# Nanobody mutants against a NIPSNAP family protein

Target, a NIPSNAP family protein from Pseudonocardia sulfidoxydans: MIYEIREYTTVPGRMPALVKRFNEVTRAQFAKHDMECVFLSLTTVGDNTNNELVYVMKFDSLADMDAKWSAFLSDPDWIEARAASEADGPIVAKLHRRVLNPEPFAG

Starting nanobody (both chains numbered sequentially, with no antibody scheme): QVKLQESGGGLVQPGESLTLSCAVSVRGSEIYIMGWYRQAPGKQREMVASISLLGVTKYLDSVKGRFTVSRDNTKNTVKLQMNSLKPEDTAIYYCNAILERGDDGEQYWGQGTQVTVSS

Backbone model:
């Protein structure tokens, strides 16, 4: 079992569009592909305040993560919705991600 | 900048084989999915084969058992081995890559390479 933490830095002024896409499309697409998002929040204090969204995904393994992201990213429904959400320009400027190992702290 | 360059297309007889190759030039990004689409005249572009970073493959049903997709992550190349070619496989074949850029990857396309299987 592994976690993936994903930190999006938005193009300035585009956070409302990112929040809208998560609420209207992305979370439903996670559910469609059996992808568990265990944490989703905006950064309110610290570096990159107002321009950062942080979320954590849970997977059974690296192979599980690879298969599920591949299905998500190649899904025509996602491709169309993502393109529509960026009709007024790009939303995310940078992704920073890490895959995390919780096993040393297990029981 | 992202550039995709296909090679290996051509004219063949039914039952013959071709190998398509595509090199992806990119800086500082992982390529999540590499693959091949095709488009015959008057038809919509369709996925032929795709391969994930860890080697999970998908194929169009009509090419299963005849086509094999592979990738080399050190050279950022994807290949499509096309065996037992049929006239129905005649199309322009496009290289496709989905890169880790932004929140959900960004899709890029090559210029296409013609594959013609004589009837």
């Amino acid at each position: 079992m592994i976690y993936e933490i994903r930190e999006y830095t938005t193009v300035p002024g585009r956070m409302p569009a990112l929040v809208k896409r998560f609420n209207e499309v992305t979370r439903a697409q996670f559910a469609k592909h059996d992808m568990e998002c265990v944490f989703l929040s905006l950064t309110t204090v610290g570096d990159n305040t107002n321009n950062e969204l942080v979320y954590v995904m849970k997977f059974d393994s690296l192979a599980d993560m690879d298969a599920k992201w591949s299905a998500f990213l190649s899904d025509p429904d996602w491709i169309e919705a993502r393109a529509a959400s960026e009709a007024d320009g790009p939303i995310v400027a940078k992704l920073h991600r890490r895959v995390l190992n919780p096993e040393p702290f297990a029981g | 900048q992202v550039k995709l360059q296909e090679s290996g297309g051509g004219l063949v007889q039914p039952g013959e084989s071709l190998t398509l190759s595509c090199a992806v030039s990119v800086r500082g990004s992982e390529i999540y999915i590499m693959g091949w689409y095709r488009q015959a005249p008057g038809k919509q572009r369709e996925m032929v084969a795709s391969i994930s970073l860890l080697g999970v493959t998908k194929y169009l049903d009509s090419v299963k058992g005849r086509f094999t997709v592979s990738r080399d992550n050190t050279k950022n190349t994807v290949k499509l081995q096309m065996n037992s070619l049929k006239p129905e496989d005649t199309a322009i074949y496009y290289c496709n890559a989905i890169l880790e850029r932004g929140d959900d990857g960004e899709q890029y396309w090559g210029q296409g390479t013609q594959v013609t299987v004589s009837s």

All structures and outcomes below come from computed predictions of the interface, not from measurement.

## S52->G/L54->G

The CDR2 mutant S52->G/L54->G ranked lower than the starting design, which served as the reference. Neither could be placed reliably on the target, so no contact explained the difference. The mutations, which removed a hydroxyl and a hydrophobic side chain, were dropped.

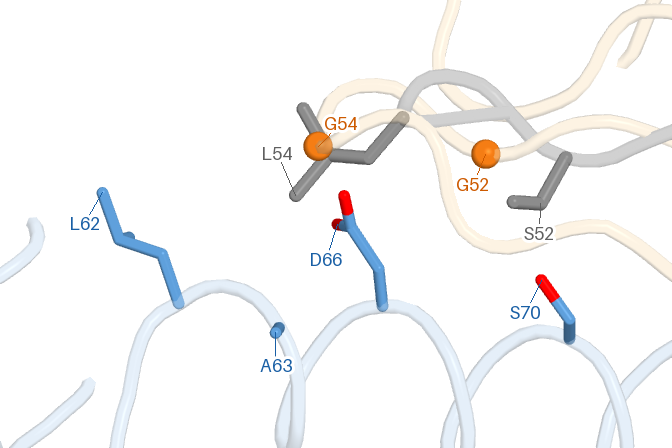
S52->G/L54->G near target L62, A63, D66 and S70, with old side chains in gray, new ones in orange and target residues in blue. These views use one predicted model apiece and draw its polar contacts as dashes; the discussion ignores those that don't recur across predictions.

## Y32->N/S52->G

Combining Y32->N in CDR1 with S52->G left the rank about the same. The pose remained uncertain, so this tolerance said little about what an aromatic ring or hydroxyl might contribute in a settled interface. The reference was retained.

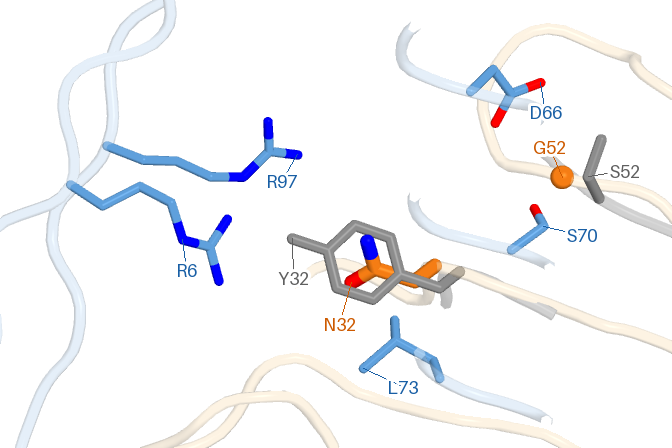
Y32->N/S52->G with target R6, D66, S70, L73 and R97.

## S52->K/Q107->F

S52->K/Q107->F was disfavored by the calculation. It placed a long cationic side chain in CDR2 and an aromatic ring in CDR3, but again gave no dependable pose to interpret. Neither mutation was kept.

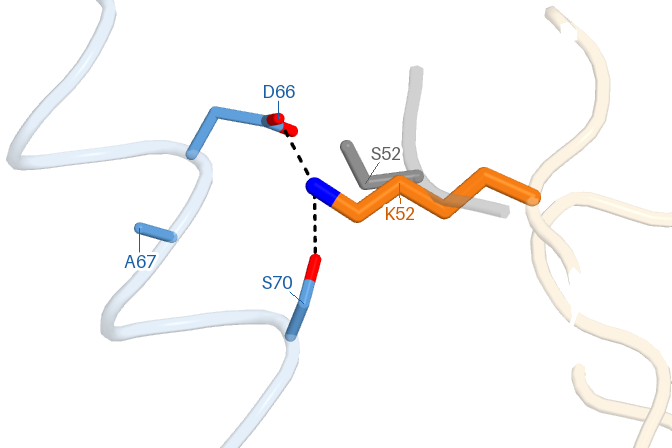
S52->K beside target D66, A67 and S70.

## G105->D/Q107->V

The CDR3 mutant G105->D/Q107->V ranked about level with the reference, although contacts could now be assigned. Binder D105 lay against target L73 and R82, engaging the arginine through a salt bridge and a backbone hydrogen bond, while binder V107 only grazed R82. These complementary charges brought no overall gain, and the starting design remained the reference.

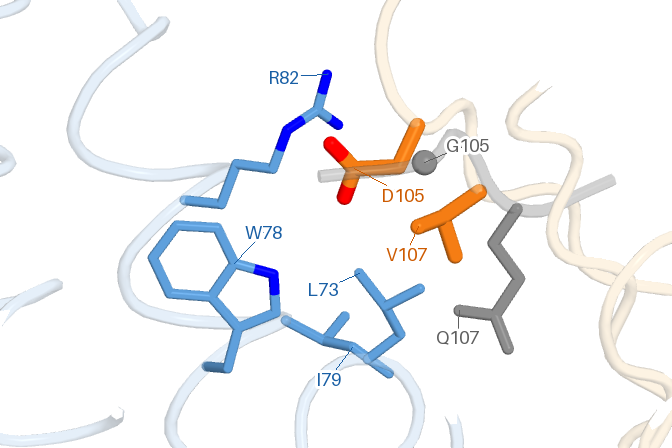
G105->D/Q107->V with target L73, W78, I79 and R82.

## E100->L/G105->I

With E100->L/G105->I, the design ranked worse. CDR3 traded an acid and a flexible glycine for aliphatic side chains, but the pose was too uncertain to show why this mattered. Both were discarded.

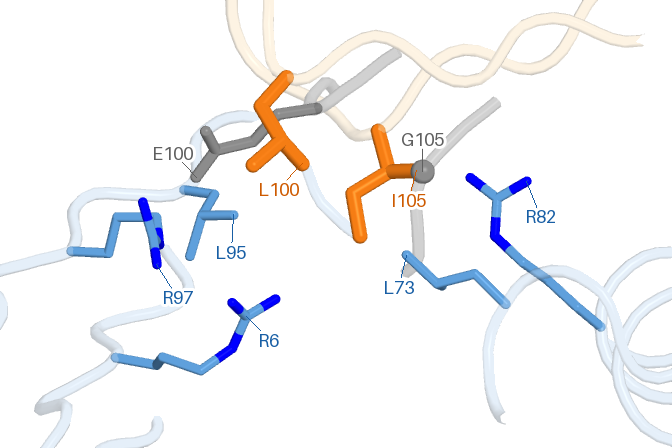
E100->L/G105->I with target R6, L73, R82, L95 and R97.

## G102->R/G105->P

G102->R/G105->P ranked lower than the reference and was not kept. Replacing these glycines with arginine and proline would be expected to restrict the CDR3 backbone, but without a reliable pose the cause remained open.

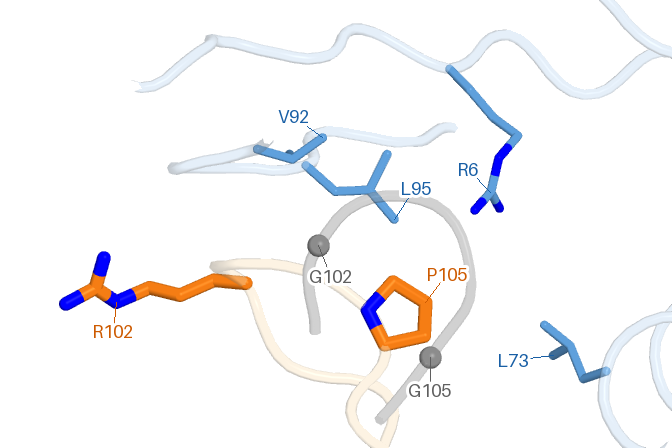
G102->R/G105->P with target R6, L73, V92 and L95.

## K58->H/D103->E

K58->H/D103->E ranked far higher and became the reference. Where the starting design had no settled placement, H58 in CDR2 now rested on the helical target residues S70 and A71, hydrogen bonding to S70 and to the A71 backbone. E103 in CDR3 formed a salt bridge with target R21, hydrogen bonded to target Y8 and T26, and packed among Y8, F22, T26 and W78.

Histidine offers a compact polar ring suited to a surface of small side chains, and glutamate reaches farther than aspartate. Either could have helped settle the pose, and this mutant did not separate their contributions.

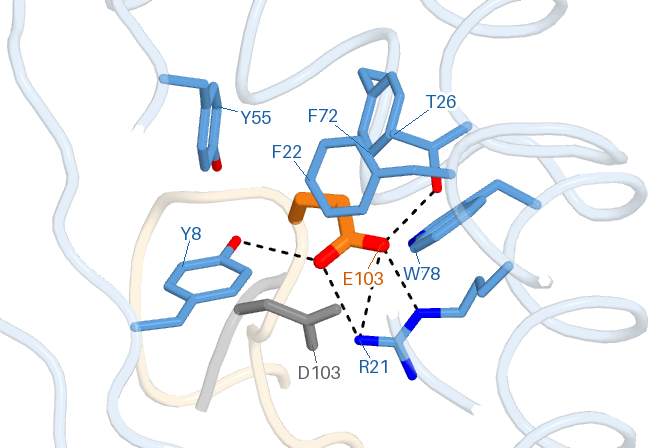
D103->E among target Y8, R21, F22, T26 and W78.

## H58->N/Q107->L

The calculation disfavored H58->N/Q107->L. Binder N58 made only marginal contact with target S70 and A71, losing the histidine's hydrogen bonds and packing. Binder L107 still lay against target I79 but could not reproduce the glutamine's hydrogen bond to its backbone. Binder Y32 also exchanged packing on target S70 for a hydrogen bond. The lost polar contacts at the mutated sites plausibly explained the decline, and H58 and Q107 were retained.

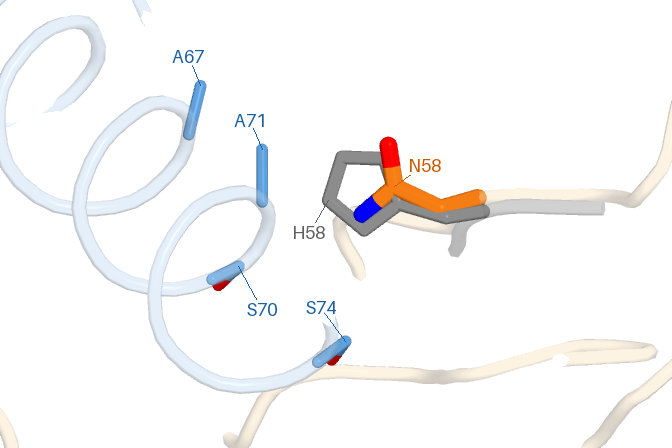
H58->N beside target A67, S70, A71 and S74.

## G102->S/G105->Y

G102->S/G105->Y ranked better, and both mutations were carried forward. Binder G102 had only brushed target R6, Y8, W69 and L73, whereas S102 formed a backbone-to-backbone hydrogen bond with L95 in a target strand. Binder Y105 kept the glycine's backbone hydrogen bond to target R82 and added packing against target L73, a suitable hydrophobic partner for its ring.

Other contacts shifted too. Binder H58 gained a hydrogen bond to the target A67 backbone, binder E103 packed against target A93, and binder D104 formed a salt bridge with target R82. Binder Y32 lost its packing on target D66, W69 and S70. The gain may therefore have reflected a broader rearrangement.

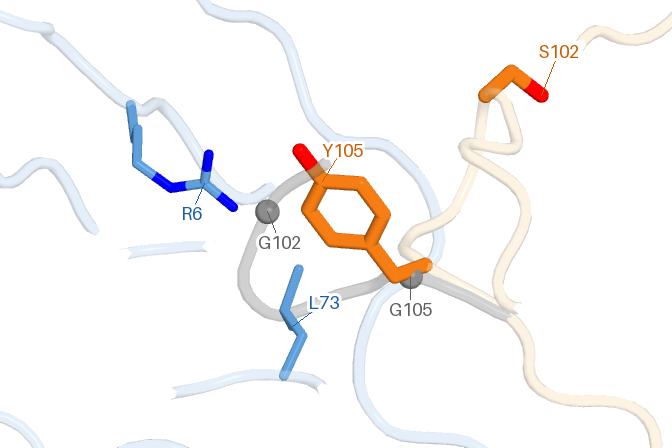
G102->S/G105->Y near target R6 and L73, with the old binder laid onto the new pose.

## S50->L/I98->L

A large drop in rank followed S50->L/I98->L. In CDR2, L50 pressed against target S74, which the serine had scarcely reached. In CDR3, L98 contacted target L73 as the isoleucine had. Binder Y32 and V56 gained packing on target D66, but binder I33 lost target L73 and binder W109 lost target I79. Added bulk or altered branching may have shifted the nanobody away from these hydrophobic partners. The reference was unchanged.

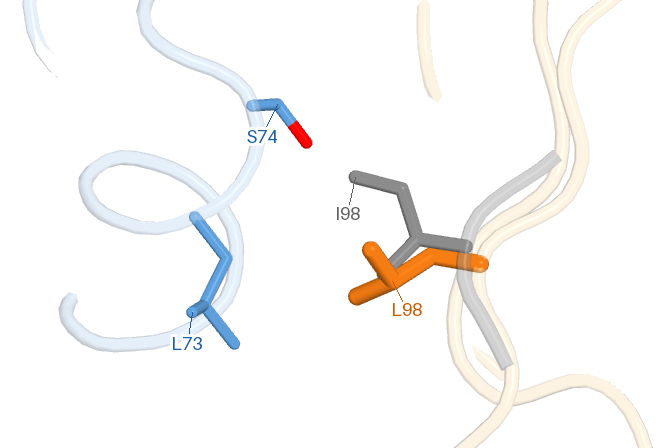
I98->L beside target L73 and S74.

## I33->V/E103->D

I33->V/E103->D made no appreciable difference to the rank and was not adopted. In CDR1, the shorter V33 kept contact with target S70 but lost target L73. Binder E103 by now packed only against target A93, and aspartate did the same. Binder Y32 and I98 gained packing on target S70 and S74, respectively, while the salt bridge from binder D104 to target R82 disappeared. Gains and losses may have balanced, and glutamate's extra length appeared unnecessary in this pose.

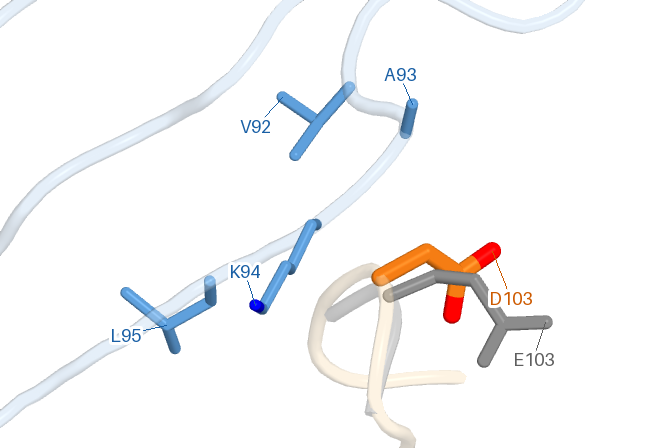
E103->D beside target V92, A93, K94 and L95.

## L54->D/Y105->F

The mutant L54->D/Y105->F ranked worse, leaving the reference in place. Binder L54 had packed against target D66, and its replacement brought a second negative charge close to that acid. Binder F105 preserved the tyrosine's packing on target L73 and backbone hydrogen bond to target R82. Charge repulsion was thus the likelier cause, although the loss of the tyrosine hydroxyl was not tested alone.

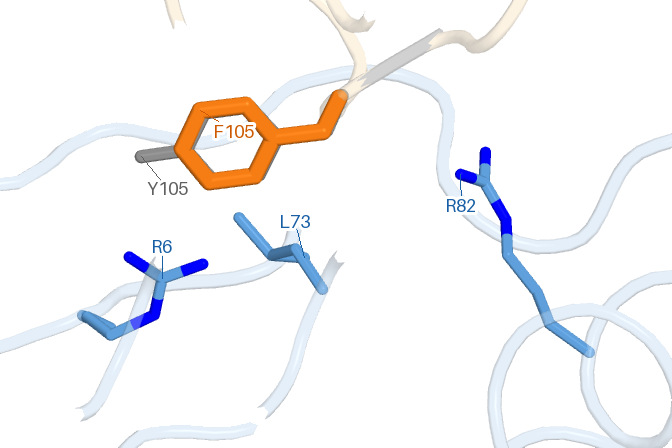
Y105->F with target R6, L73 and R82.

## L54->G/V56->T

L54->G/V56->T was favored by the calculation and became the reference. Binder G54 gave up nearly all the leucine's contact with target D66. Binder T56 kept the valine's packing against target A67 and added a hydrogen bond to D66. Threonine resembles valine in shape but carries a hydroxyl, so the pair probably gave the target carboxylate a more suitable, polar environment. L54->G had earlier appeared in a lower-ranking mutant, with a different partner mutation and no settled pose, so glycine could not be credited by itself.

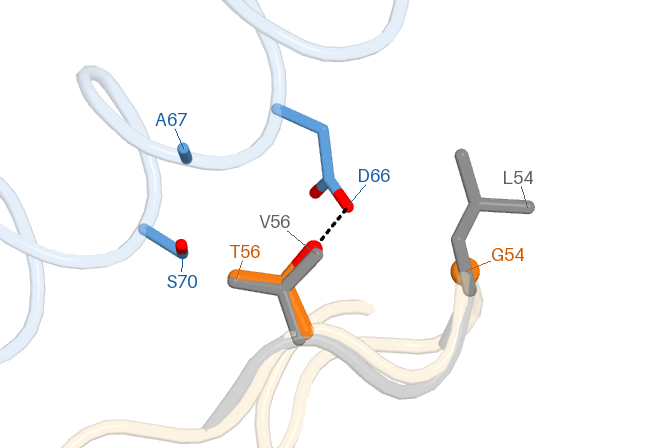
L54->G/V56->T beside target D66, A67 and S70.

## S52->T/I98->F

S52->T/I98->F ranked far lower and was discarded. Binder T52 kept the serine's hydrogen bond to target D66 and added packing against it. Binder F98 still contacted target L73 and also reached target I79. Since contacts were only gained, they did not explain the decline, though crowding by the larger side chains was one possibility.

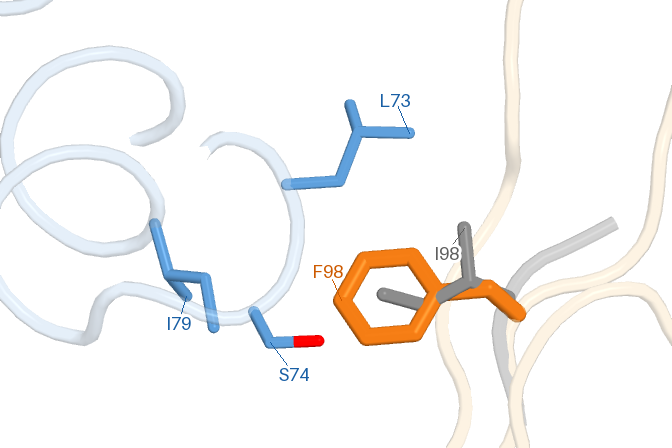
I98->F with target L73, S74 and I79.

## S102->T/Y105->R

The calculation strongly disfavored S102->T/Y105->R, and the reference stood. Binder T102 packed against target L95 but lost the backbone hydrogen bond to it. Binder R105 lost the packing on target L73 and the hydrogen bond to target R82, making only glancing contact with R82 and V92. Binder E103 also lost target A93, and binder D104 lost its salt bridge to R82. A branched residue beside the strand and a positive charge near R82 could each have displaced CDR3.

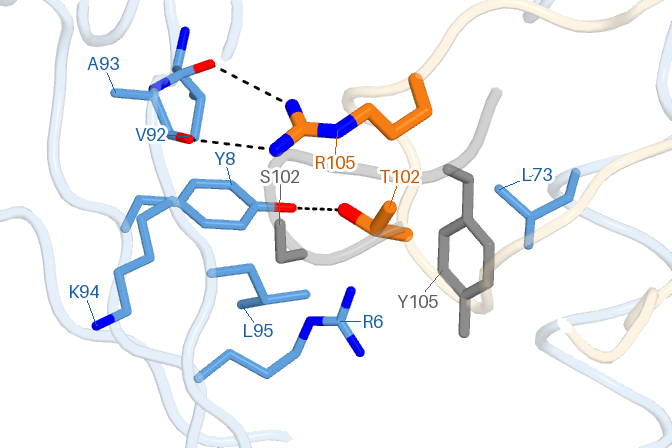
S102->T/Y105->R with target R6, Y8, L73, V92, A93 and L95.

## Y32->W/Q107->M

Y32->W/Q107->M ranked much worse than the reference and was not kept. Binder Y32 had hydrogen bonded to both the side chain and backbone of target D66 while packing against target L73. W32 lost the backbone bond, kept the other contacts and added packing on target W69. Binder M107 lay against target I79 as glutamine had, while binder E103 lost target A93. The larger ring may have fitted less well, but these modest changes only partly accounted for the drop.

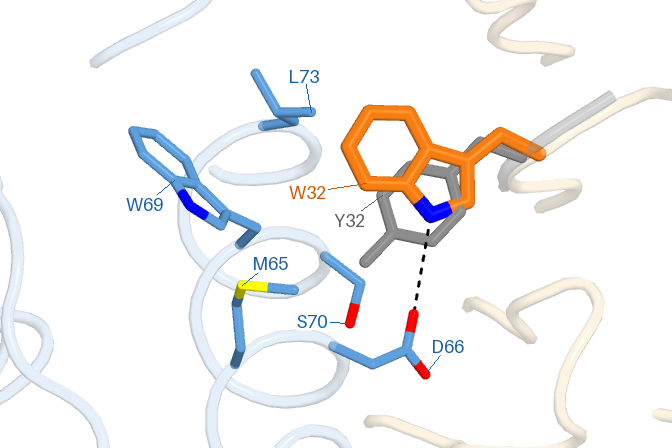
Y32->W with target M65, D66, W69, S70 and L73.

## Final design and target preferences

The best design carried L54->G/V56->T/K58->H/G102->S/D103->E/G105->Y. It ranked far higher than the starting design, and its interface was predicted with confidence.

Final nanobody: QVKLQESGGGLVQPGESLTLSCAVSVRGSEIYIMGWYRQAPGKQREMVASISLGGTTHYLDSVKGRFTVSRDNTKNTVKLQMNSLKPEDTAIYYCNAILERSEDYEQYWGQGTQVTVSS

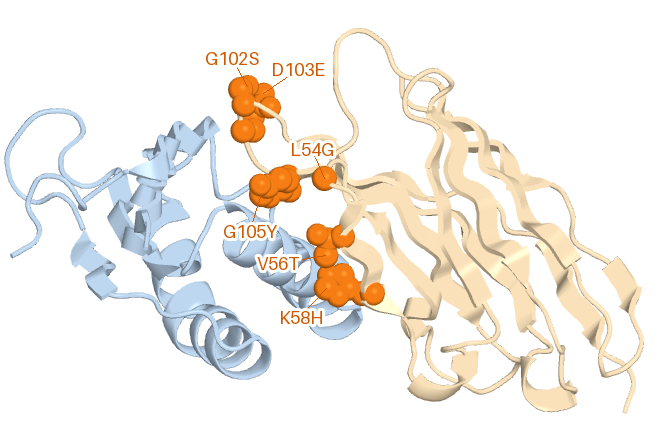
The whole final complex, with the target in pale blue, the binder in pale orange and side chains that differ from the start as orange spheres.

The predictions favored polar partners along the helical target surface from D66 to A71. Binder Y32, S52 and T56 offered hydroxyls to D66, and the ring of binder H58 packed and hydrogen bonded across target A67, S70 and A71. The neighboring hydrophobic patch was matched by aliphatic and aromatic side chains: binder I33, I98 and Y105 covered target L73, while framework residues Y37, M47 and W109, which were never varied, met target S74, P76 and I79. Binder Q107 also lay against I79.

In CDR3, the favored arrangement paired the backbone of a small residue at 102 with target L95 and placed an aromatic residue at 105, its backbone bonded to target R82. Binder E100 and D104 formed salt bridges with target R97 and R82, although D104 also sat near the like charge of target E86 and its bridge was lost in one mutant without a change in rank. Either acid appeared acceptable at binder position 103.

The calculation disfavored mutants with an acid at binder position 54 beside target D66, an arginine at 105 near target R82, asparagine at 58, greater bulk at 32, 50, 52 or 102, or leucine or phenylalanine in place of I98. Because mutations were always made in pairs, these preferences for individual positions remain inferences. Overall, the predictions favored well-fitted side chains that preserved hydrogen bonds over larger ones that simply added contact.